# Editing a nanobody against a Shewanellaceae PilZ domain protein

The binder covered an extended surface on a PilZ domain-containing protein from Shewanellaceae, running from the N-terminal strand across hydrophobic side chains to the acidic C-terminal tail. All structures and binding outcomes here were computed, and none was measured in a laboratory.

Target sequence: MPTTEKRRSTRIELDYLKVQLEWTDDNGLPRHQIVSCMDISQIGIRFECPFPFSLGSYVCITFNPGTDIAISVTGQVCRCATQALDTFHVALQINLEDAPQDFGEMN

Starting nanobody sequence: QVQLQESGGGLVQAGGSLRLSCAASGSTFRIFLMGWYRQAPGKQRELVAVILGGKTAYADSVKGRFTISRDNAKNTVYLQMDSLRPEDTAVYYCNALVSSGRLAEYWGQGTQVTVSS

This is the structural model for those sequences.
Amino acid sequence: MPTTEKRRSTRIELDYLKVQLEWTDDNGLPRHQIVSCMDISQIGIRFECPFPFSLGSYVCITFNPGTDIAISVTGQVCRCATQALDTFHVALQINLEDAPQDFGEMN
Amino acid sequence: QVQLQESGGGLVQAGGSLRLSCAASGSTFRIFLMGWYRQAPGKQRELVAVILGGKTAYADSVKGRFTISRDNAKNTVYLQMDSLRPEDTAVYYCNALVSSGRLAEYWGQGTQVTVSS
């Protein structure tokens, strides 16, 4: 079998990805919640949750939660939109040091 | 479309080292989270190491022996495997979480690592 032959990578589309949020609520109490990540972009992460967040709130988001390979970033809430009763779409702007990099990005 | 190409696998004696590479190529995309999985014959695939920006995490079974790193200029992620053991024998797969409008996972074809005693 030729070792130099290019092969297509397998692509699996995700409807959403489970992540853990951690934050301090308005009463100063630590909170955590598993939510569905809907989208990831250079400027932030968008997720769906059953309650709203105040704009500017700091939220820590953890990928691979509950595993030894969990990995976390912190961001600030930049958008919170009501979708339905007890359903909110929240956008989290992440720190530039933690932001994804484009391969071949010009700068 | 993103393509992931693994290389660097092979046969090595126990206690030896190998360096796996995963070169990412394709059109406009943003790779957010990359990692290595492995699957030994008859076993479930397991996550070995992940990298997100400057942060890394490892499965307990490989901590202190494996190091994941990223070279953005070459669009390549590496897995340096030291102090290899026969139980590290597996097909190693590169994985990337990519967003280009929707979240998707991409998987390489795998590279065989065999550690003999």

Both chains are numbered sequentially, without an antibody numbering scheme. Initially, the binder's CDR1 lay against target I40, Q42, F63 and the tail, and its CDR2 against target I69 and I71. CDR3 and the adjoining framework paired with the backbone of target T10, I12 and L14. All edits refer to the binder.

## 1. K55R

The predicted call for K55R was weaker binding. In CDR2, the lysine had rested on target I71 and hydrogen-bonded to the backbone of S72. Arginine preserved the charge, but the candidate had no reliable pose, leaving the loss unexplained.

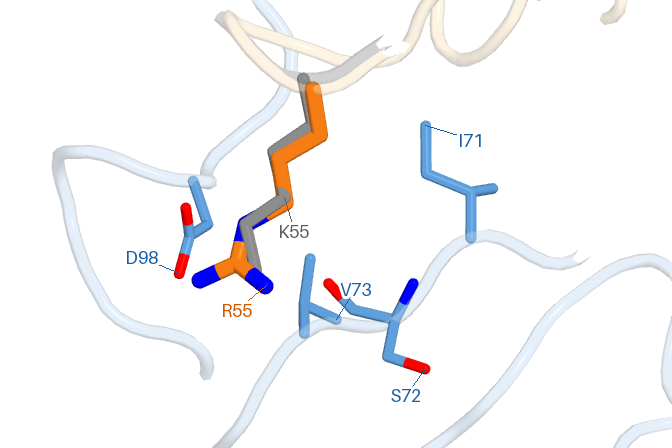
K55R laid onto the earlier pose near target I71, S72, V73 and D98, with the old side chain gray, the new one orange and target residues blue. Here and below, any dashes link polar atoms that lie close in one sampled model; some don't hold up in repeat predictions, and the text doesn't count them.

## 2. Y106T

Y106T was predicted to make the nanobody bind worse. This CDR3 tyrosine had lain against target R11 and hydrogen-bonded to it. The candidate could not be placed with confidence, perhaps because threonine lacks a broad ring for the arginine to rest on.

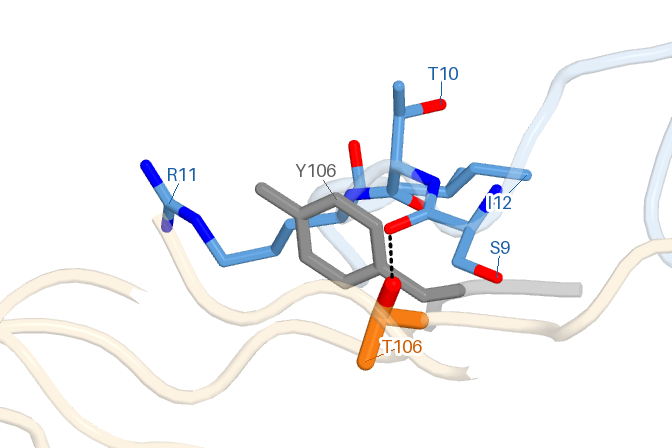
Y106T beside target S9, T10, R11 and I12.

## 3. L103I

L103I was a predicted setback. The CDR3 leucine had paired with the backbone of target L14 and nestled among L14, C37, M38, D39 and I40. No dependable pose emerged with isoleucine, whose branch next to the backbone may have fitted this site poorly.

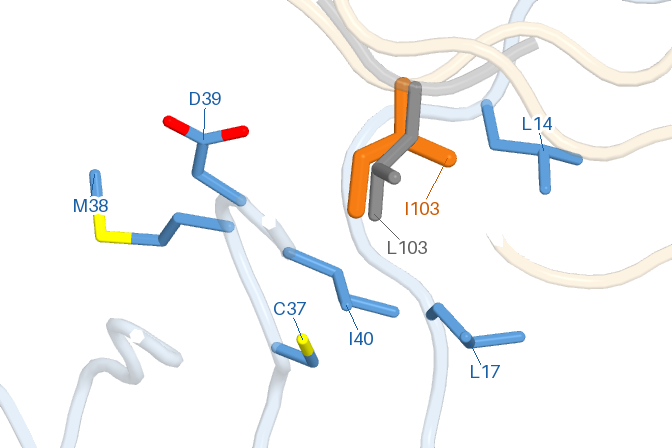
L103I among target L14, L17 and C37 to I40.

## 4. R30W/L33M

Relative to the starting design, R30W/L33M made a far better binder in the prediction. In CDR1, R30 had contacted target Q42 and formed a salt bridge with D102, whereas tryptophan spread across target I40, S41, Q42 and L96. M33 settled against target F63, which leucine had only grazed.

Added nonpolar contact plausibly outweighed the lost salt bridge, although this candidate could not apportion the credit. Both edits were carried forward.

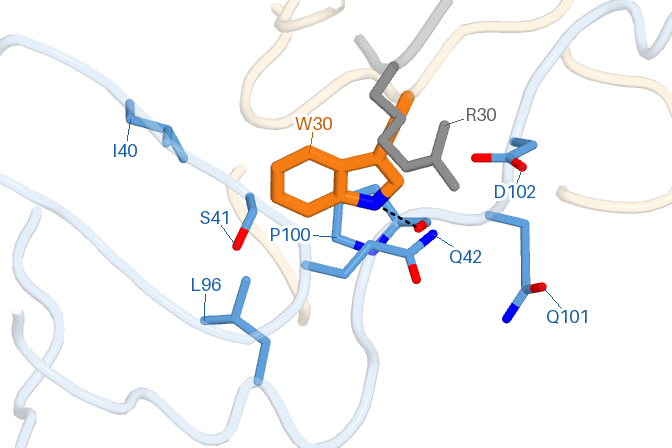
R30W near target I40, S41, Q42, L96 and D102.

## 5. W30R/F32L

With W30R/F32L, the nanobody ended up binding far worse in the model. W30 and F32 had both covered target I40 and L96, and F32 had also reached F63. Removing both CDR1 rings left no credible pose, suggesting that at least one was an anchor.

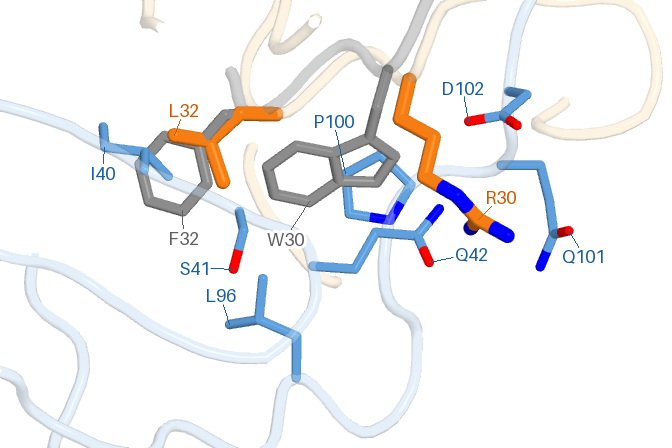
W30R/F32L laid onto the earlier pose near target I40, Q42, L96 and D102.

## 6. S99G

The S99G candidate was expected to bind more tightly than the best design so far. The CDR3 serine had hydrogen-bonded to the backbone of target I40, which glycine only brushed. Elsewhere, binder F32 gained contact with target P100, binder L103 reached target Y16, and binder K55 formed a salt bridge with target D98. A smaller, more flexible residue may have let the loops settle more closely. S99G was carried forward.

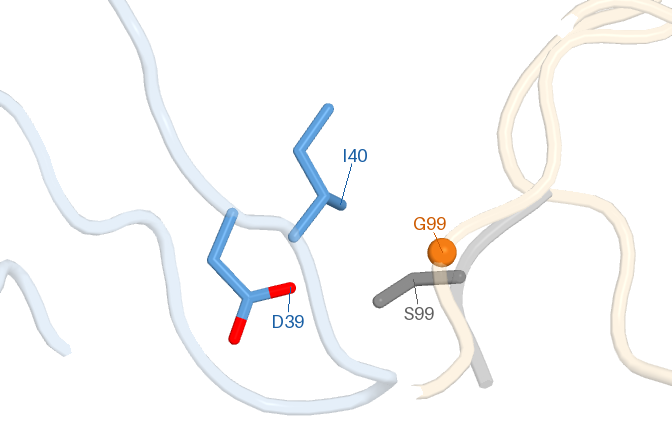
S99G beside target D39 and I40.

## 7. K55R

On this background, the call for K55R was essentially unchanged predicted binding. Arginine kept the contacts with target I71 and S72 and added V73, but lost the salt bridge to D98. These changes may have offset each other. The contrast with the first candidate showed that an edit's effect could depend on the surrounding design. Lysine was retained.

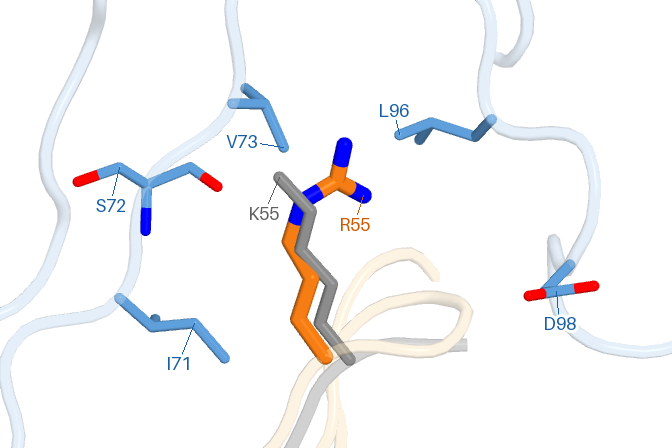
K55R near target I71, S72, V73 and D98.

## 8. R102V/L103G

R102V/L103G made the nanobody bind worse in the prediction. In CDR3, valine gave up the salt bridge from R102 to target E13. Glycine lost the leucine's side-chain contacts and its backbone pairing with target L14, bonding instead to D39, and the pose shifted. Either the lost charge pair or the vacated hydrophobic site could have been responsible.

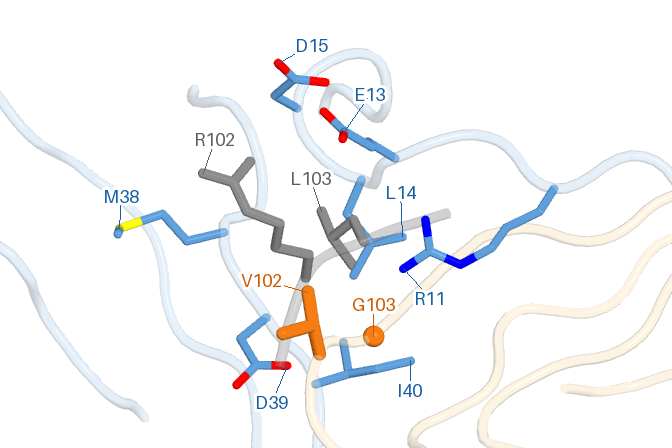
R102V/L103G near target E13, L14, M38, D39 and I40.

## 9. Y58V/Y106F

Y58V/Y106F was computed to be a neutral change and was not kept. CDR2 position 58 only skimmed target D68 and I69 with either residue. F106 lost the hydrogen bond to target R11 but still lay against it, suggesting that the ring mattered more than the hydroxyl.

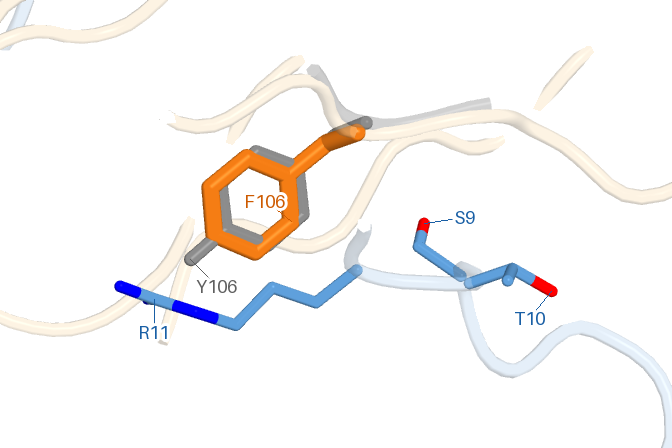
Y106F beside target S9, T10 and R11.

## 10. Y106P

Against the best design so far, Y106P gave a poorer predicted binder. Proline made no lasting contact where tyrosine had held target R11. The pose moved, and binder Q3 and L4 lost their hydrogen bonds to target S9. Besides removing the aromatic ring, proline may have distorted the segment that paired with the target's strand.

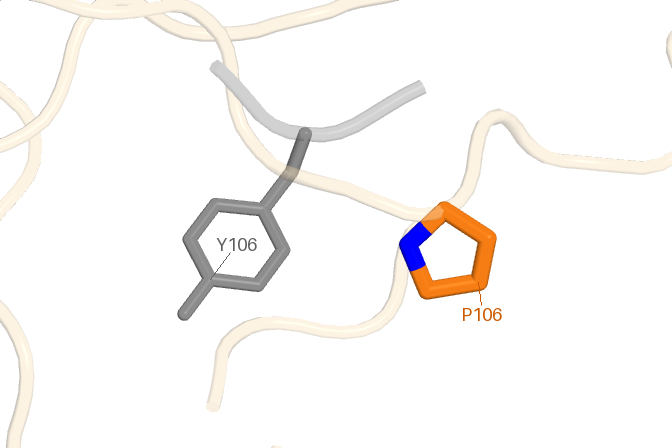
Y106P with the old binder laid onto the new pose, where no target residue was close enough to draw.

## 11. T28N

With T28N, the nanobody was predicted to bind about as well as before. This CDR1 position went from glancing contact with target E105 and M106 to a backbone hydrogen bond with E105. Meanwhile, binder K55 lost target D98 and binder L103 lost target Y16 and C37, possibly cancelling any benefit. The edit was not kept.

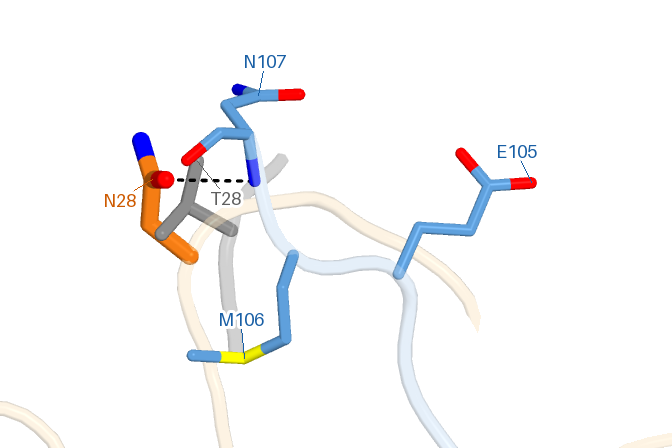
T28N near target E105, M106 and N107.

## 12. A104P/Y106H

The A104P/Y106H candidate was expected to bind less tightly. Both original CDR3 residues had rested on target R11, and neither replacement kept a stable contact. The pose shifted and the bonds to target S9 disappeared. Proline may have disturbed the strand pairing, or the smaller, more polar histidine may have covered R11 poorly; the two effects were not separated.

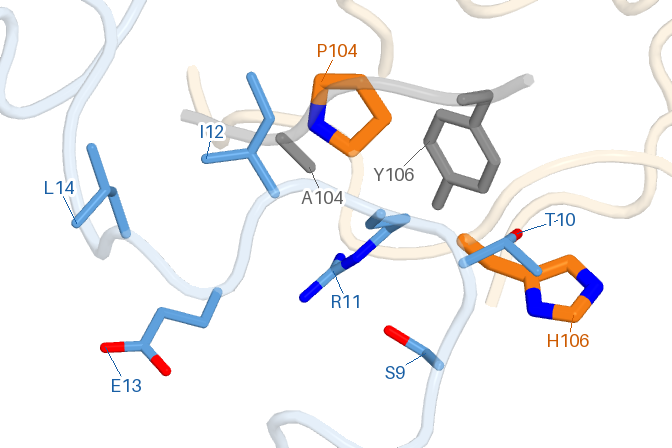
A104P/Y106H beside target S9 to L14.

## 13. T28N/W30R

For T28N/W30R, the call was a large fall in predicted binding. W30 had spanned target I40, S41, Q42, P100 and D102. In a shifted pose, arginine lay against target E105 instead, and N28 had no consistent partner. Because T28N alone had been neutral, the loss pointed to removal of the tryptophan and its broad, flat contact surface.

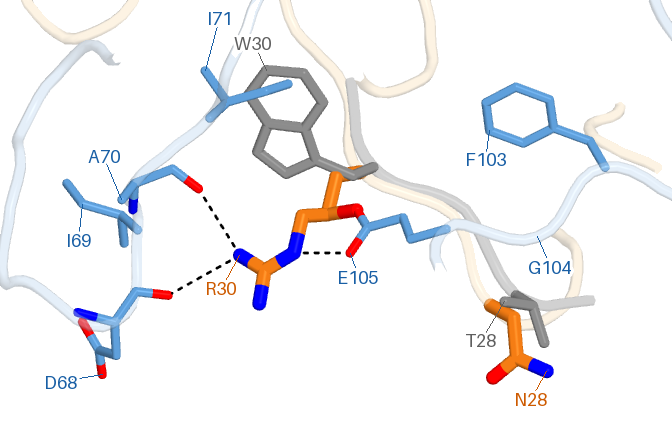
T28N/W30R with the old binder laid onto the new pose, near target D68 to I71 and F103 to E105.

## 14. K55R/G99S

K55R/G99S was modelled to make the nanobody bind worse. R55 again traded target D98 for V73. S99 restored the hydrogen bond to the backbone of target I40, while binder W30 moved from target P100 toward L96. K55R alone had been neutral on this background, so serine was the likelier cause, despite its extra hydrogen bond.

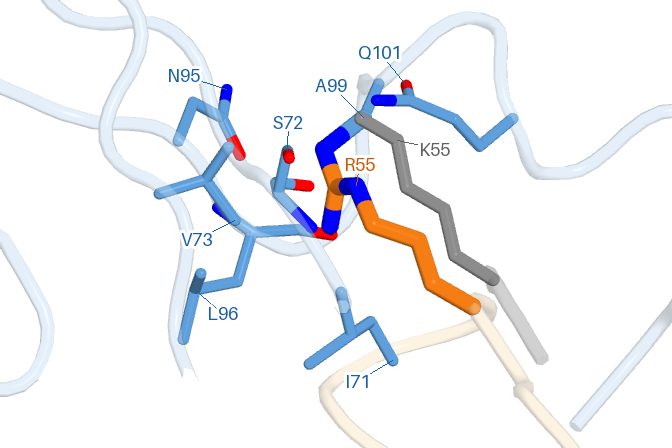
K55R near target I71, S72, V73 and L96.

## 15. W30R/F32L

Repeated on the design carrying G99, W30R/F32L was a large predicted setback. The two rings had shared target I40 and P100, with F32 also against F63, and without them the binding position was again uncertain. Glycine in CDR3 apparently could not compensate. The separate effect of F32L remained unknown.

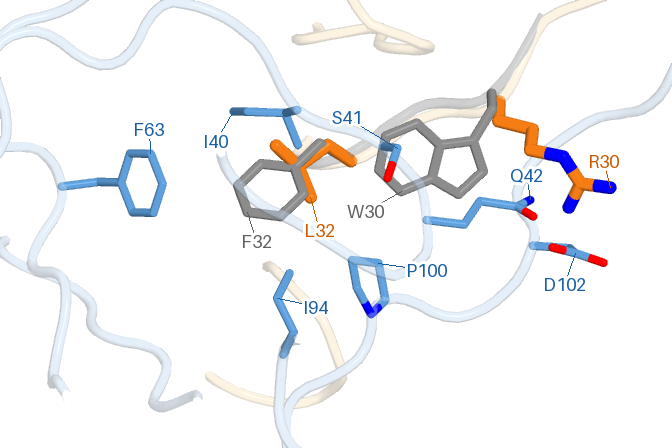
W30R/F32L laid onto the earlier pose near target I40, Q42, F63, P100 and D102.

## 16. S27D

Compared with the best design so far, S27D gave an equivalent predicted binder and was not kept. Neither serine nor aspartate at this CDR1 position held a persistent contact with the target, so the added charge probably had little to act on.

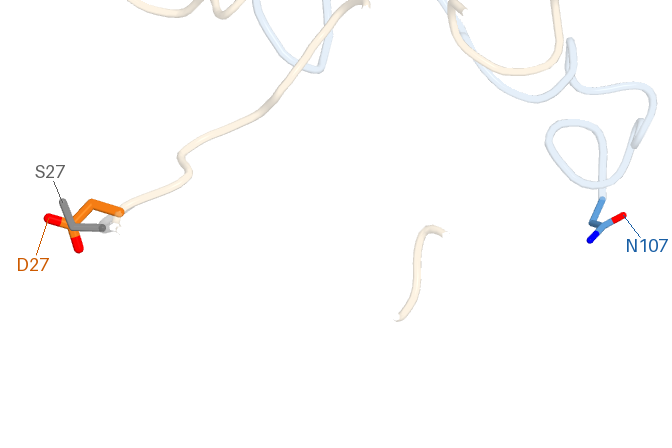
S27D near target N107.

## 17. A59D

With A59D, the nanobody ended up with weaker predicted binding. The CDR2 alanine had sat at the fringe of target D68 and I69. Aspartate placed a negative charge near D68, which already faced binder D60, making repulsion a likely cause. Binder V50 also lost target I69, and binder K55 lost its salt bridge.

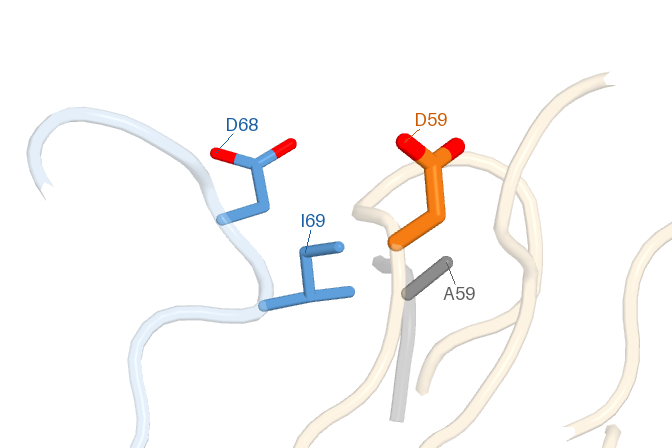
A59D beside target D68 and I69.

## 18. V50M/A59V

The V50M/A59V candidate was expected to bind less tightly than the best design so far. In CDR2, V50 had fitted against target I69 and I71, but the longer methionine made only marginal contact there. V59, like alanine, stayed at the edge of target D68 and I69. Looser contact with the isoleucines may explain the loss, although neither edit was tried alone.

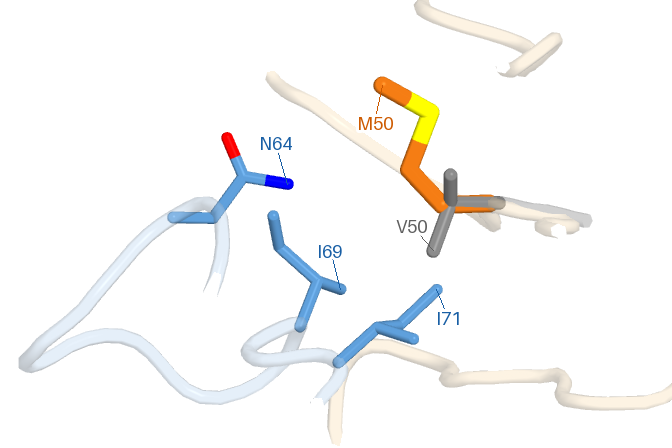
V50M near target N64, I69 and I71.

## The best design

The best design overall came from candidate 6 and carried R30W/L33M/S99G. It was predicted to bind far better than the starting nanobody, with moderate confidence in the modelled interface.

Final sequence: QVQLQESGGGLVQAGGSLRLSCAASGSTFWIFMMGWYRQAPGKQRELVAVILGGKTAYADSVKGRFTISRDNAKNTVYLQMDSLRPEDTAVYYCNALVGSGRLAEYWGQGTQVTVSS

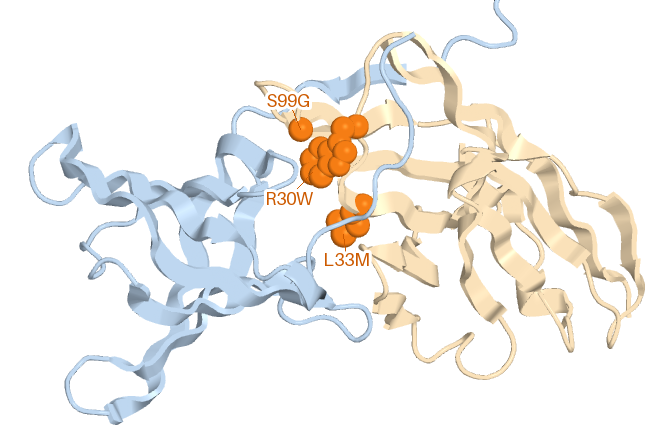
The final complex, with the target pale blue, the binder pale orange and the side chains that differ from the start shown as orange spheres.

## What the target wanted from a binder

The predictions favored a large aromatic surface in CDR1, most clearly tryptophan at binder position 30 over target I40 to Q42 and P100. F32 and M33 covered target F63, although their separate contributions were not established.

In CDR3, they favored glycine over serine at 99, leucine at 103 between target L14 and C37 to I40, and tyrosine or phenylalanine at 106 against target R11. The best design also kept the salt bridge from binder R102 to target E13 and its backbone pairing with the target's N-terminal strand. In CDR2, they favored keeping compact V50 against target I69 and I71, with alanine at 59. Lysine at 55 was the safer choice, as arginine was tolerated only in the improved design.

The changes to avoid, on these predictions, were arginine at binder position 30, isoleucine at 103, threonine or proline at 106, and added negative charge facing target D68. The paired edits R102V/L103G, A104P/Y106H and V50M/A59V were also disfavored.